# A two-helix minibinder on a lipocalin-like protein, mutation by mutation

The surface covered here is mixed. A loop offers a proline and a phenylalanine, acidic side chains stand nearby, and polar strand residues fill in between. It belongs to the target, a lipocalin-like protein from Bacteroidota; the sequence may be only one domain of it. The binder is a 66-residue helical minibinder. Everything said below about structure and binding was computed, and nothing was measured.

Target sequence: MKILPFVLVLFLFVSCHSKNDITGNWMMHQVLQSGQDVTADHNPHGDRYIIFKADSTFESGGQPFGKNTGKYSYNATEGTLFLDSDTGPEDNSHWKVTLTKDTMHWQGYGSDWADAFEIINVRE

Starting binder sequence: PEEFREFMIEIFQGLLSVLSEIMDLDDDDPSLSEEERKEVRAAKALARRLYREFMRLLMLLQQAAQ

Folding the sequences together gives this model.
């Protein structure tokens, strides 16, 4: 009986239809603070990045803020992202996310240090 | 007065550089003990908080020059 080929094909279909997420490598293109472009202060070398992995972990880096790792939670229906930093809750952040083809817009909320910030990330 | 402001700007920029080096420490280094990893992570979190505070102060100080 050839049930195994059908199950394998079905498994591939499920994998294909799960591509609607934020996983991958993203470069920080622009930072706004209360509508003012502050990219030169937050990404002076153009090297800040964030990587979202399929195991629900993230890595970010680049100067000046250096490497940060942790877990993330992304809700595509609500457009919400939570970054749970390995360095502790003071480095945690919440973002409203708008995802287009190769651009991800973040609007901070829920904390004083993040909620004035808007970040435009571009897929690498 | 202008020389003092320029001196303070240089001091803050040096502080920000030191904090950036702390934030770049590798807390995932496998040679770290669990206690050392916890200490590095705490230092990085503190450095990030201070960096944000001093960056804001530096921007205000530079705006006052105008």
């Amino acid at each position: 009986m050839k049930i195994l080929p059908f199950v394998l094909v079905l498994f591939l279909f499920v994998s294909c239809h799960s591509k609607n997420d934020i996983t991958g490598n993203w470069m920080m293109h622009q930072v706004l603070q209360s509508g003012q472009d502050v990219t030169a202060d937050h990404n002076p070398h153009g090297d800040r990045y964030i990587i979202f992995k399929a195991d629900s972990t993230f890595e970010s880096g680049g100067q000046p803020f250096g490497k940060n790792t942790g877990k993330y939670s992304y809700n595509a229906t609500e457009g919400t992202l939570f970054l749970d930093s390995d360095t502790g809750p003071e480095d945690n952040s919440h973002w409203k996310v708008t995802l287009t083809k190769d651009t991800m817009h973040w609007q901070g909320y829920g904390s004083d240090w993040a909620d004035a910030f808007e970040i435009i990330n571009v897929r690498e | 007065p202008e020389e003092f402001r320029e001196f303070m700007i240089e001091i803050f920029q040096g502080l920000l550089s030191v904090l950036s080096e702390i934030m770049d420490l590798d807390d995932d280094d496998p040679s770290l003990s669990e206690e050392e990893r916890k200490e590095v992570r705490a230092a990085k979190a503190l450095a990030r908080r201070l960096y944000r505070e001093f960056m804001r102060l530096l921007m205000l100080l530079q705006q006052a020059a105008q």

Two binder helices formed the modelled interface. On helix 1, S20 and M23 met the target's P64 and F65. Helix 2 did more: R41, R48 and R49 paired with the target's acidic D86, D91 and E90, K44 reached the backbone of K67, Y51 covered P64 and F65, and R52 and M55 lay over W113 and over D41 with H42. This design was the first running best. Each variant was compared with the running best of its moment, and only mutations said to be carried forward stayed.

## S20H, R52N, M55Y and M59R

Four binder positions changed together. S20 had hydrogen-bonded to the backbone of the target's P64, R52 had packed against W113, M55 had covered D41 and H42, and M59 had only grazed D41. The variant was expected to hurt binding badly, so the running best stayed. The model gave no dependable placement, so no new contacts can be read. Losing R52's charge and long side chain may have contributed, but four changes together cannot be untangled.

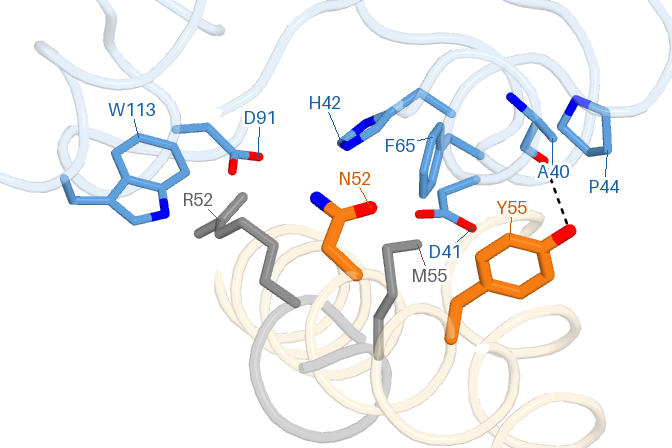
M55Y and R52N near target residues D41, H42 and W113, with old side chains gray, new ones orange and the target blue. Throughout, dashed lines are the polar contacts of just the one model drawn; a bond that most other predictions lack is treated as absent in the text.

## R48I

R48, in the middle of helix 2, had the richest set of contacts: hydrogen bonds to the backbone of F65 and K67 and to T87, packing on N68, and a salt bridge with D91. Isoleucine is greasy, uncharged and shorter. Predicted binding fell sharply, and the mutation was dropped. The complex could not be modelled with confidence. The likely reason is that isoleucine's side chain can neither hydrogen-bond nor answer D91's charge.

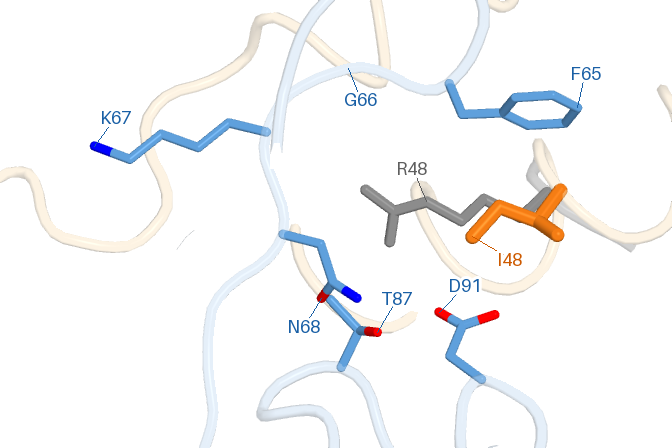
R48I, laid onto the earlier design's pose, near target residues F65, K67, T87 and D91.

## M23V and A45H

M23 on helix 1 had packed on the target's F65, while A45 on helix 2 had rested against T87. Valine shortened the first side chain and histidine enlarged the second. Together they were expected to be strongly harmful, and neither was kept. With no reliable pose, the blame cannot be divided; a smaller greasy contact with F65 and crowding beside T87 are both possible.

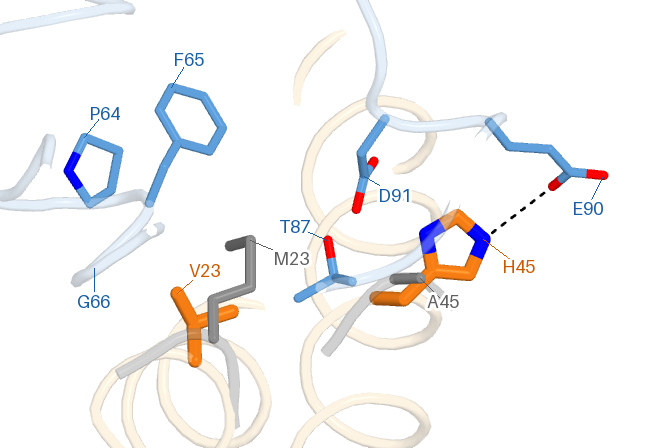
M23V and A45H near target residues F65, T87 and E90.

## D28L, K44E, A45Q and R48M

D28, in the loop between the helices, had lightly touched T69. K44 had hydrogen-bonded to the backbone of K67, A45 had packed on T87, and R48 had held its network around F65, K67, N68, T87 and D91. The computed result was a severe loss, leaving the running best unchanged. No trustworthy contacts emerged. Two positive charges vanished near an acidic surface, and one became negative, which plausibly hurt, though the variant does not isolate either.

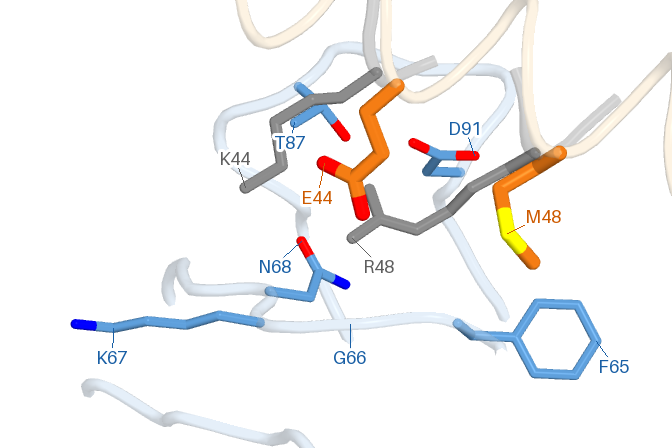
R48M and K44E, laid onto the earlier design's pose, near target residues F65, K67 and D91.

## D24P

D24, on helix 1, had made only slight contact with G66 and K67. Proline there was expected to hurt, a plain loss rather than a collapse, and D24 was retained. P24 still made only light contact, now with P64, F65 and G66. M23 gained packing on P64, and the binder's Q63 gained a hydrogen bond to the target's Q36, but S20 lost its contacts with P64 and R41 its salt bridge with D86. Those losses probably outweighed the gains.

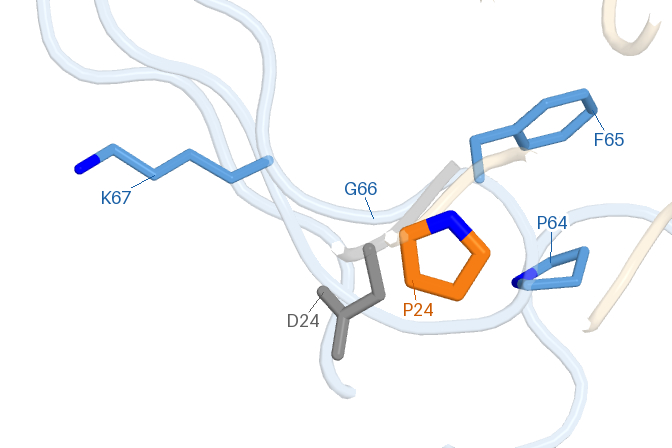
D24P near target residues P64, F65, G66 and K67.

## R41K

R41 on helix 2 had packed on D86 and T87 and formed a salt bridge with D86. Lysine keeps the positive charge but carries a different head group. The variant was predicted to bind less well, and arginine stayed. K41 still packed on both residues, but the salt bridge was gone, so the weaker pairing with D86 is the likely cause.

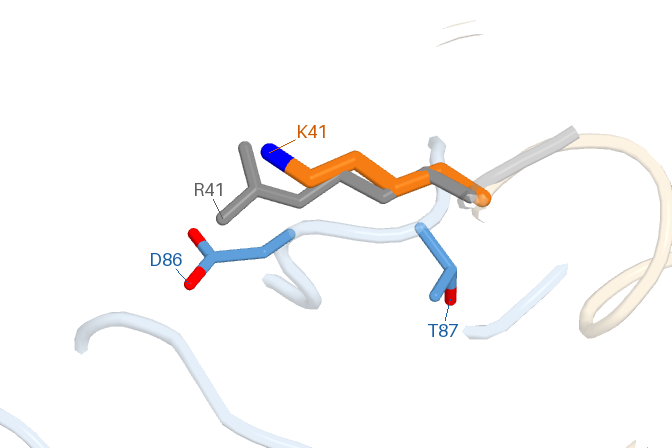
R41K beside target residues D86 and T87.

## A45P

A45 had packed on T87 from within helix 2. Proline, which cannot donate a backbone hydrogen bond, took its place. This too was expected to hurt, and it was not carried forward. P45 touched more of the target, adding E90 and D91 to T87, and R48 and R52 gained packing. Yet S20 lost its packing on P64, R41 its salt bridge with D86, and R48 its hydrogen bond to T87. The strain of proline inside a helix may have cost those polar contacts.

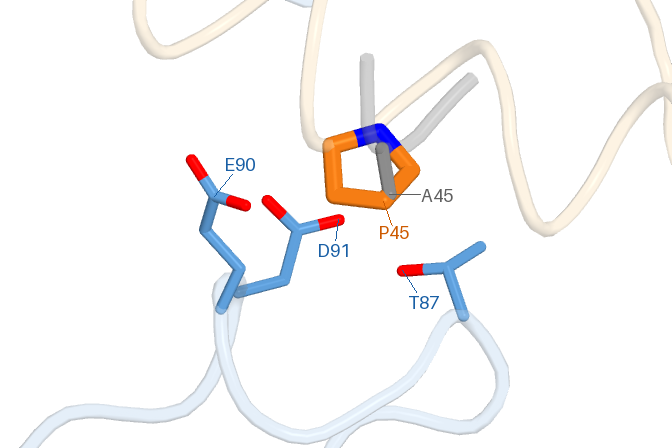
A45P near target residues T87, E90 and D91.

## R48M

Here methionine replaced R48 alone, putting at stake the hydrogen bonds to F65, K67 and T87, the packing on N68 and the salt bridge with D91. A large predicted loss followed, and the arginine was kept. The modelled pose was again too uncertain to interpret. Methionine is long but uncharged, so length alone does not seem to be enough; charge and hydrogen bonding probably matter here.

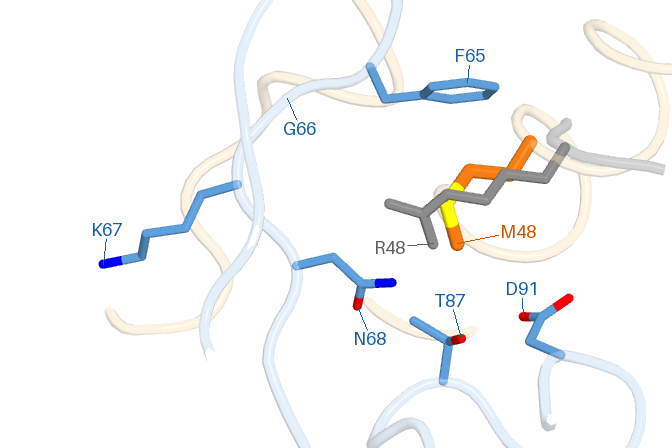
R48M near target residues F65, K67, N68, T87 and D91.

## R41S

R41 again started from its packing on D86 and T87 and its salt bridge with D86. Serine is short and neutral. The expected damage was large, greater than with lysine, and the running best held. No clear pose was available. Serine gives up both the reach and the charge that could meet D86, which fits the steeper drop.

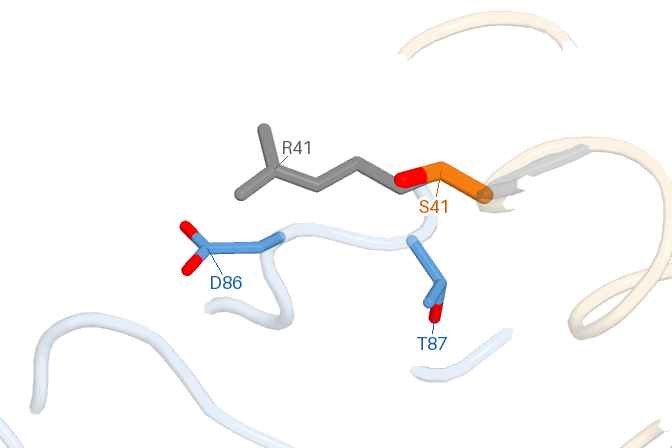
R41S, laid onto the earlier design's pose, near target residues D86 and T87.

## M55L

M55 on helix 2 had packed on D41 and H42. Leucine is similarly greasy but branched. The variant was expected to help, and L55 was carried forward into a new running best. It packed on the same two residues. Elsewhere, D24 gained a hydrogen bond to the target's Q63 while S20 lost its packing on P64. With such similar contacts, the reason for the gain is unclear.

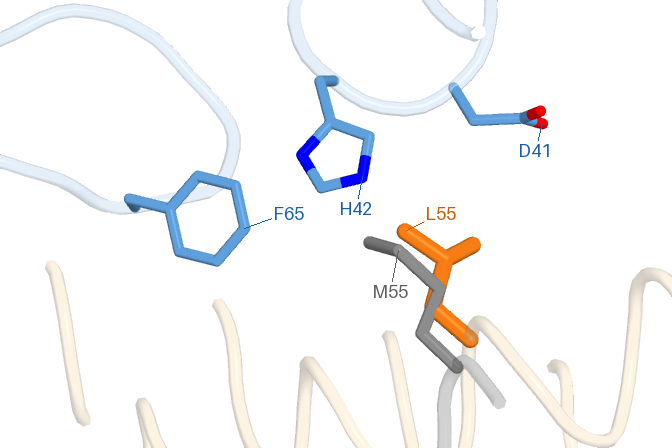
M55L near target residues D41, H42 and F65.

## D27S and K44V

D27, in the loop, had no steady contact with the target, whereas K44 had hydrogen-bonded to the backbone of K67. The pair was predicted to weaken binding, and both changes were discarded. V44 packed on T87 instead, and R48 gained packing on F65. Several contacts went: S20 with Q63, D28 with K67, and M59 with D41. Valine's side chain cannot replace the lost hydrogen bond, a likely part of the cost.

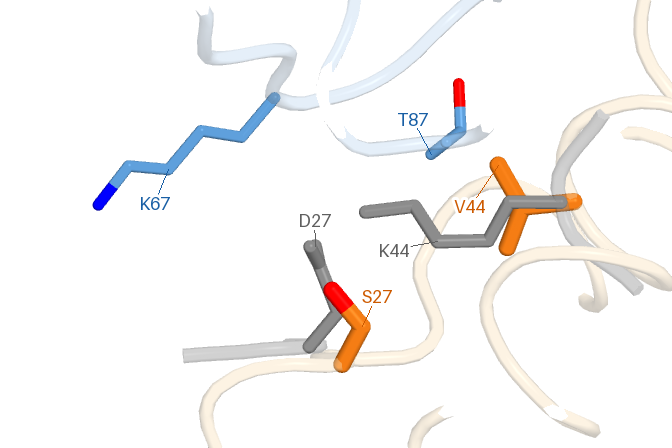
K44V and D27S near target residues K67 and T87.

## R41N and R52Y

R41 had its salt bridge with D86 and packing on T87, while R52 had packed on F65 and W113. Asparagine and tyrosine removed both positive charges. Predicted binding dropped heavily, and the running best was unchanged. No contacts could be assigned with confidence. The loss of charge near acidic residues is a reasonable suspect, but the two positions were not separated.

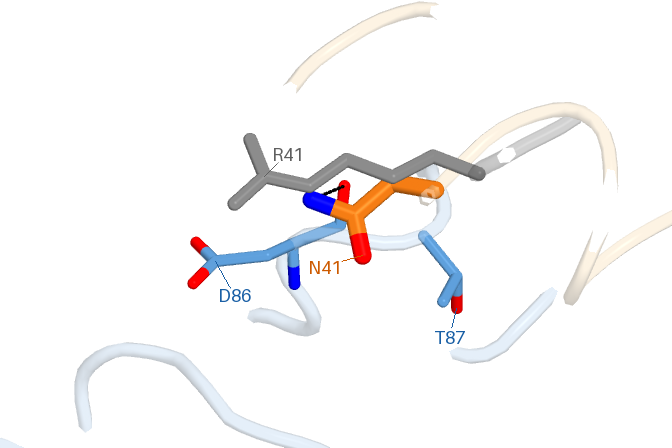
R41N near target residues D86 and T87.

## D24E, D27T, A45R and L55F

D24 had hydrogen-bonded to the target's Q63, D27 had lacked a steady partner, A45 had packed on T87, and L55 had covered D41 and H42. The combined variant was expected to hurt greatly, so none of it was kept. The model left its binding mode unresolved. Two much bulkier side chains, R45 and F55, may have crowded the interface, though this remains a guess among four changes.

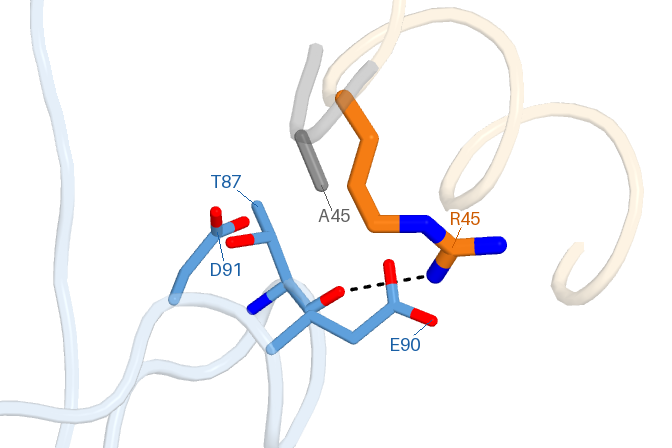
A45R near target residues T87, E90 and D91.

## E21P

E21 sat on helix 1 without a steady target contact. Proline replaced its negative charge. The change was expected to help, and P21 joined the running best. It touched nothing on the target either. Around it, M23 gained packing on P64, R48 on F65 and M59 on Q36, while S20 lost its hydrogen bond to Q63, R48 its bond to T87 and M59 its packing on D41. These mixed shifts do not explain the gain.

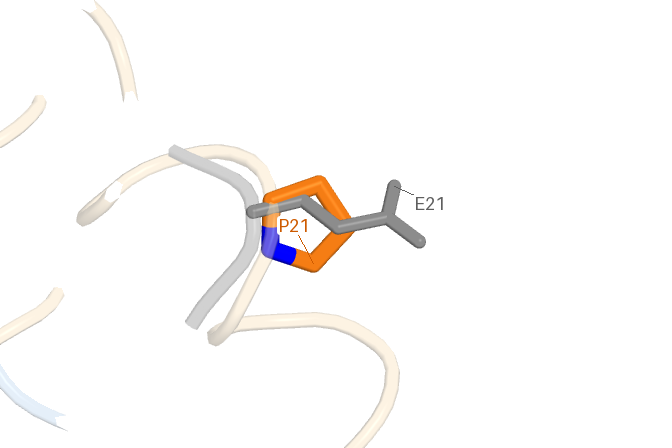
E21P on helix 1, with no target residue close enough to be drawn.

## D24N and Q62R

D24 had hydrogen-bonded to the target's Q63, and the binder's Q62, late in helix 2, had no steady partner. The two mutations together were predicted to improve binding, and both were carried forward. N24 kept the bond to Q63, while R62 formed a salt bridge with D41. That new pairing of opposite charges is a plausible source of the gain, although the variant does not isolate it.

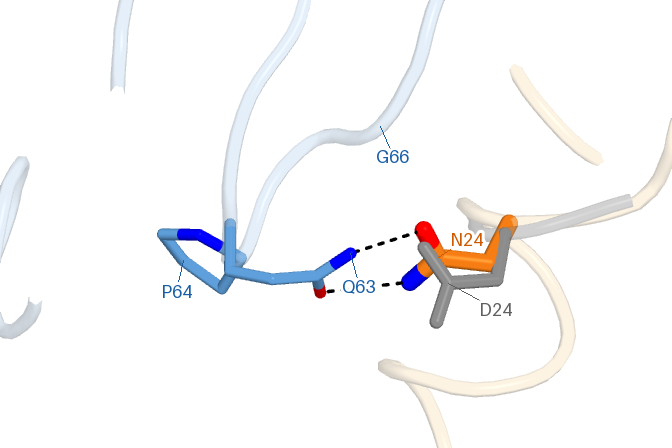
D24N near target residues Q63, P64 and G66.

## M59Y

M59 had packed on the target's Q33 and Q36. Tyrosine is larger, aromatic and more rigid. It was expected to hurt, and methionine remained. Y59 packed on Q33 and V38 but no longer on Q36, and R48 lost its packing on N68. The stiffer ring perhaps fitted less easily than flexible methionine.

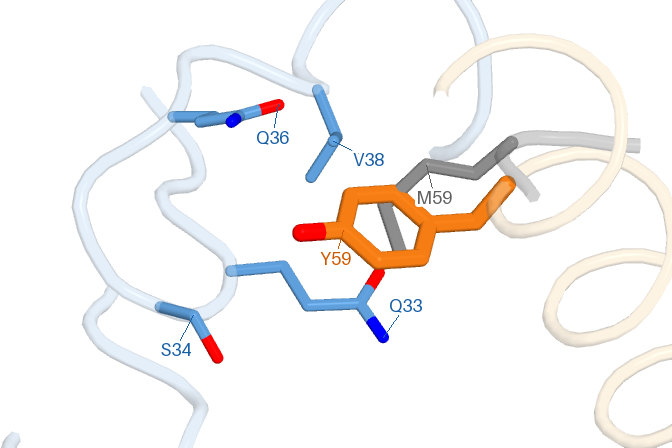
M59Y near target residues Q33, Q36 and V38.

## K44H

K44 had still been hydrogen-bonded to the backbone of K67. With histidine in its place, binding was predicted to be weaker, and lysine was retained. H44 merely brushed T87, and M23 lost its packing on P64. Histidine is shorter than lysine, so losing the reach to K67 is the likeliest explanation.

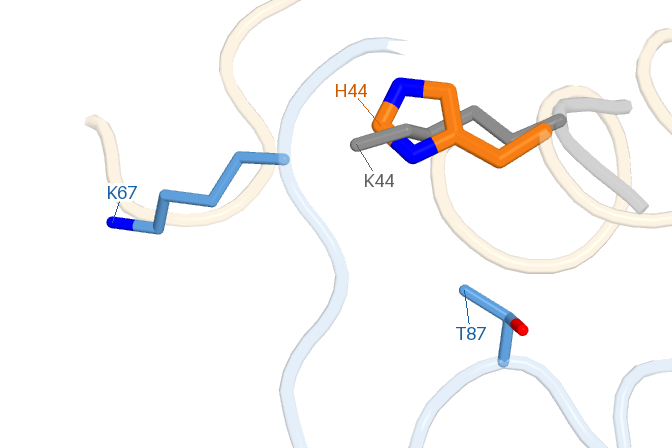
K44H near target residues K67 and T87.

## P1S, S20F, L46E and L58I

P1, L46 and L58 had no steady target contacts, and S20 had only skimmed Q63 and P64. The four changes together were expected to help, and all were carried forward. F20 now packed on Q63 and P64, a likely benefit given its larger greasy surface. Against that, N24 lost its hydrogen bond to Q63, and E46 came close to E90, a like charge that should not favor binding. No single mutation can claim the gain.

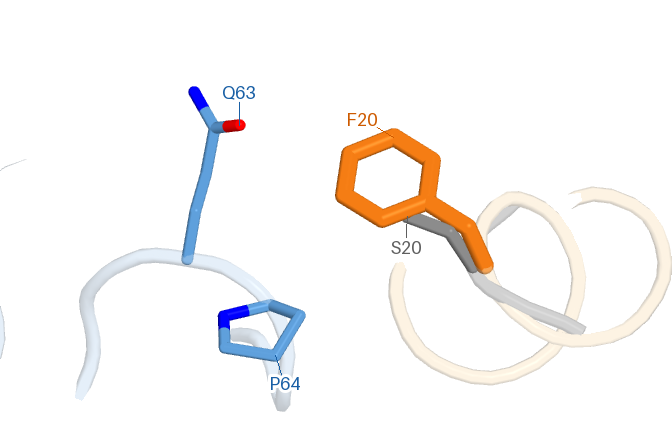
S20F near target residues Q63 and P64.

## F20S, M23E, N24M and A42W

F20 had packed on Q63 and P64, M23 on P64 and F65, and N24 had hydrogen-bonded to the backbone of P64; A42 had no steady contact. The variant was expected to hurt severely, and the running best stood. The binder also settled in a different pose: S20 hydrogen-bonded to the target's H45, M24 packed on H45, and E23 made only light contacts. Losing two greasy side chains over P64 probably contributed, but the changes cannot be ranked.

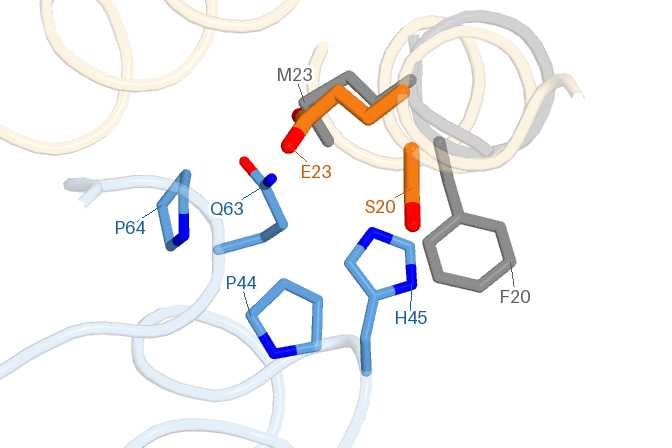
M23E and F20S near target residues H45, Q63 and P64, with the old binder laid onto the new pose.

## The overall best design

The overall best carried P1S, S20F, E21P, D24N, L46E, M55L, L58I and Q62R, and was predicted to bind far better than the starting design.

Final binder sequence: SEEFREFMIEIFQGLLSVLFPIMNLDDDDPSLSEEERKEVRAAKAEARRLYREFLRLIMLLRQAAQ

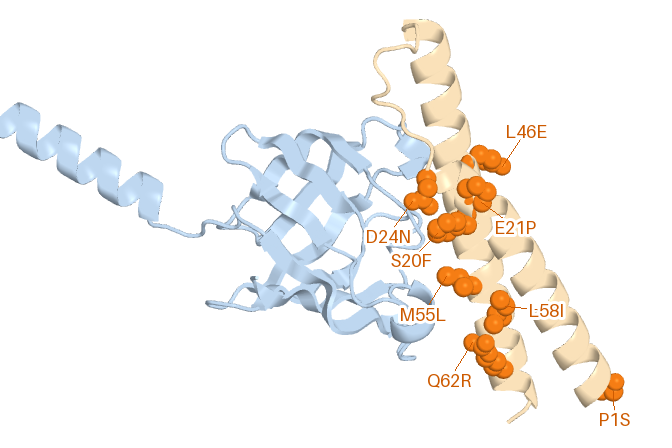
The whole final complex, with the target pale blue, the binder pale orange and the side chains that differ from the start as orange spheres.

## What this target wants from a binder

The predictions favor a positively charged helix 2 facing the target's acidic patch. R48 is the clearest case: isoleucine and methionine, each tried alone, were both expected to be very costly. At position 41, arginine was favored over lysine and far over serine, although in the final model R41 packs on D86 and T87 without a salt bridge. K44 suits the backbone of K67; histidine alone lost that bond, as did valine in a pair. R49 kept its salt bridge with E90 throughout the running bests but was never varied. R62's pairing with D41 looks useful, though it arrived with D24N.

Around P64 and F65, greasy side chains are favored: M23, Y51 and probably F20, whose effect was never isolated. Leucine at 55 and flexible methionine at 59 suit the other end of the interface, where tyrosine at 59 was expected to hurt. Position 45 seems best left small, since proline alone was unfavorable and every larger replacement came in a losing group.

The predictions advise against giving up arginines beside D86 and D91, or placing new negative charge near E90; E46 remains a questionable passenger. Proline depends on its position: it was favored at 21 but not at 24 or 45.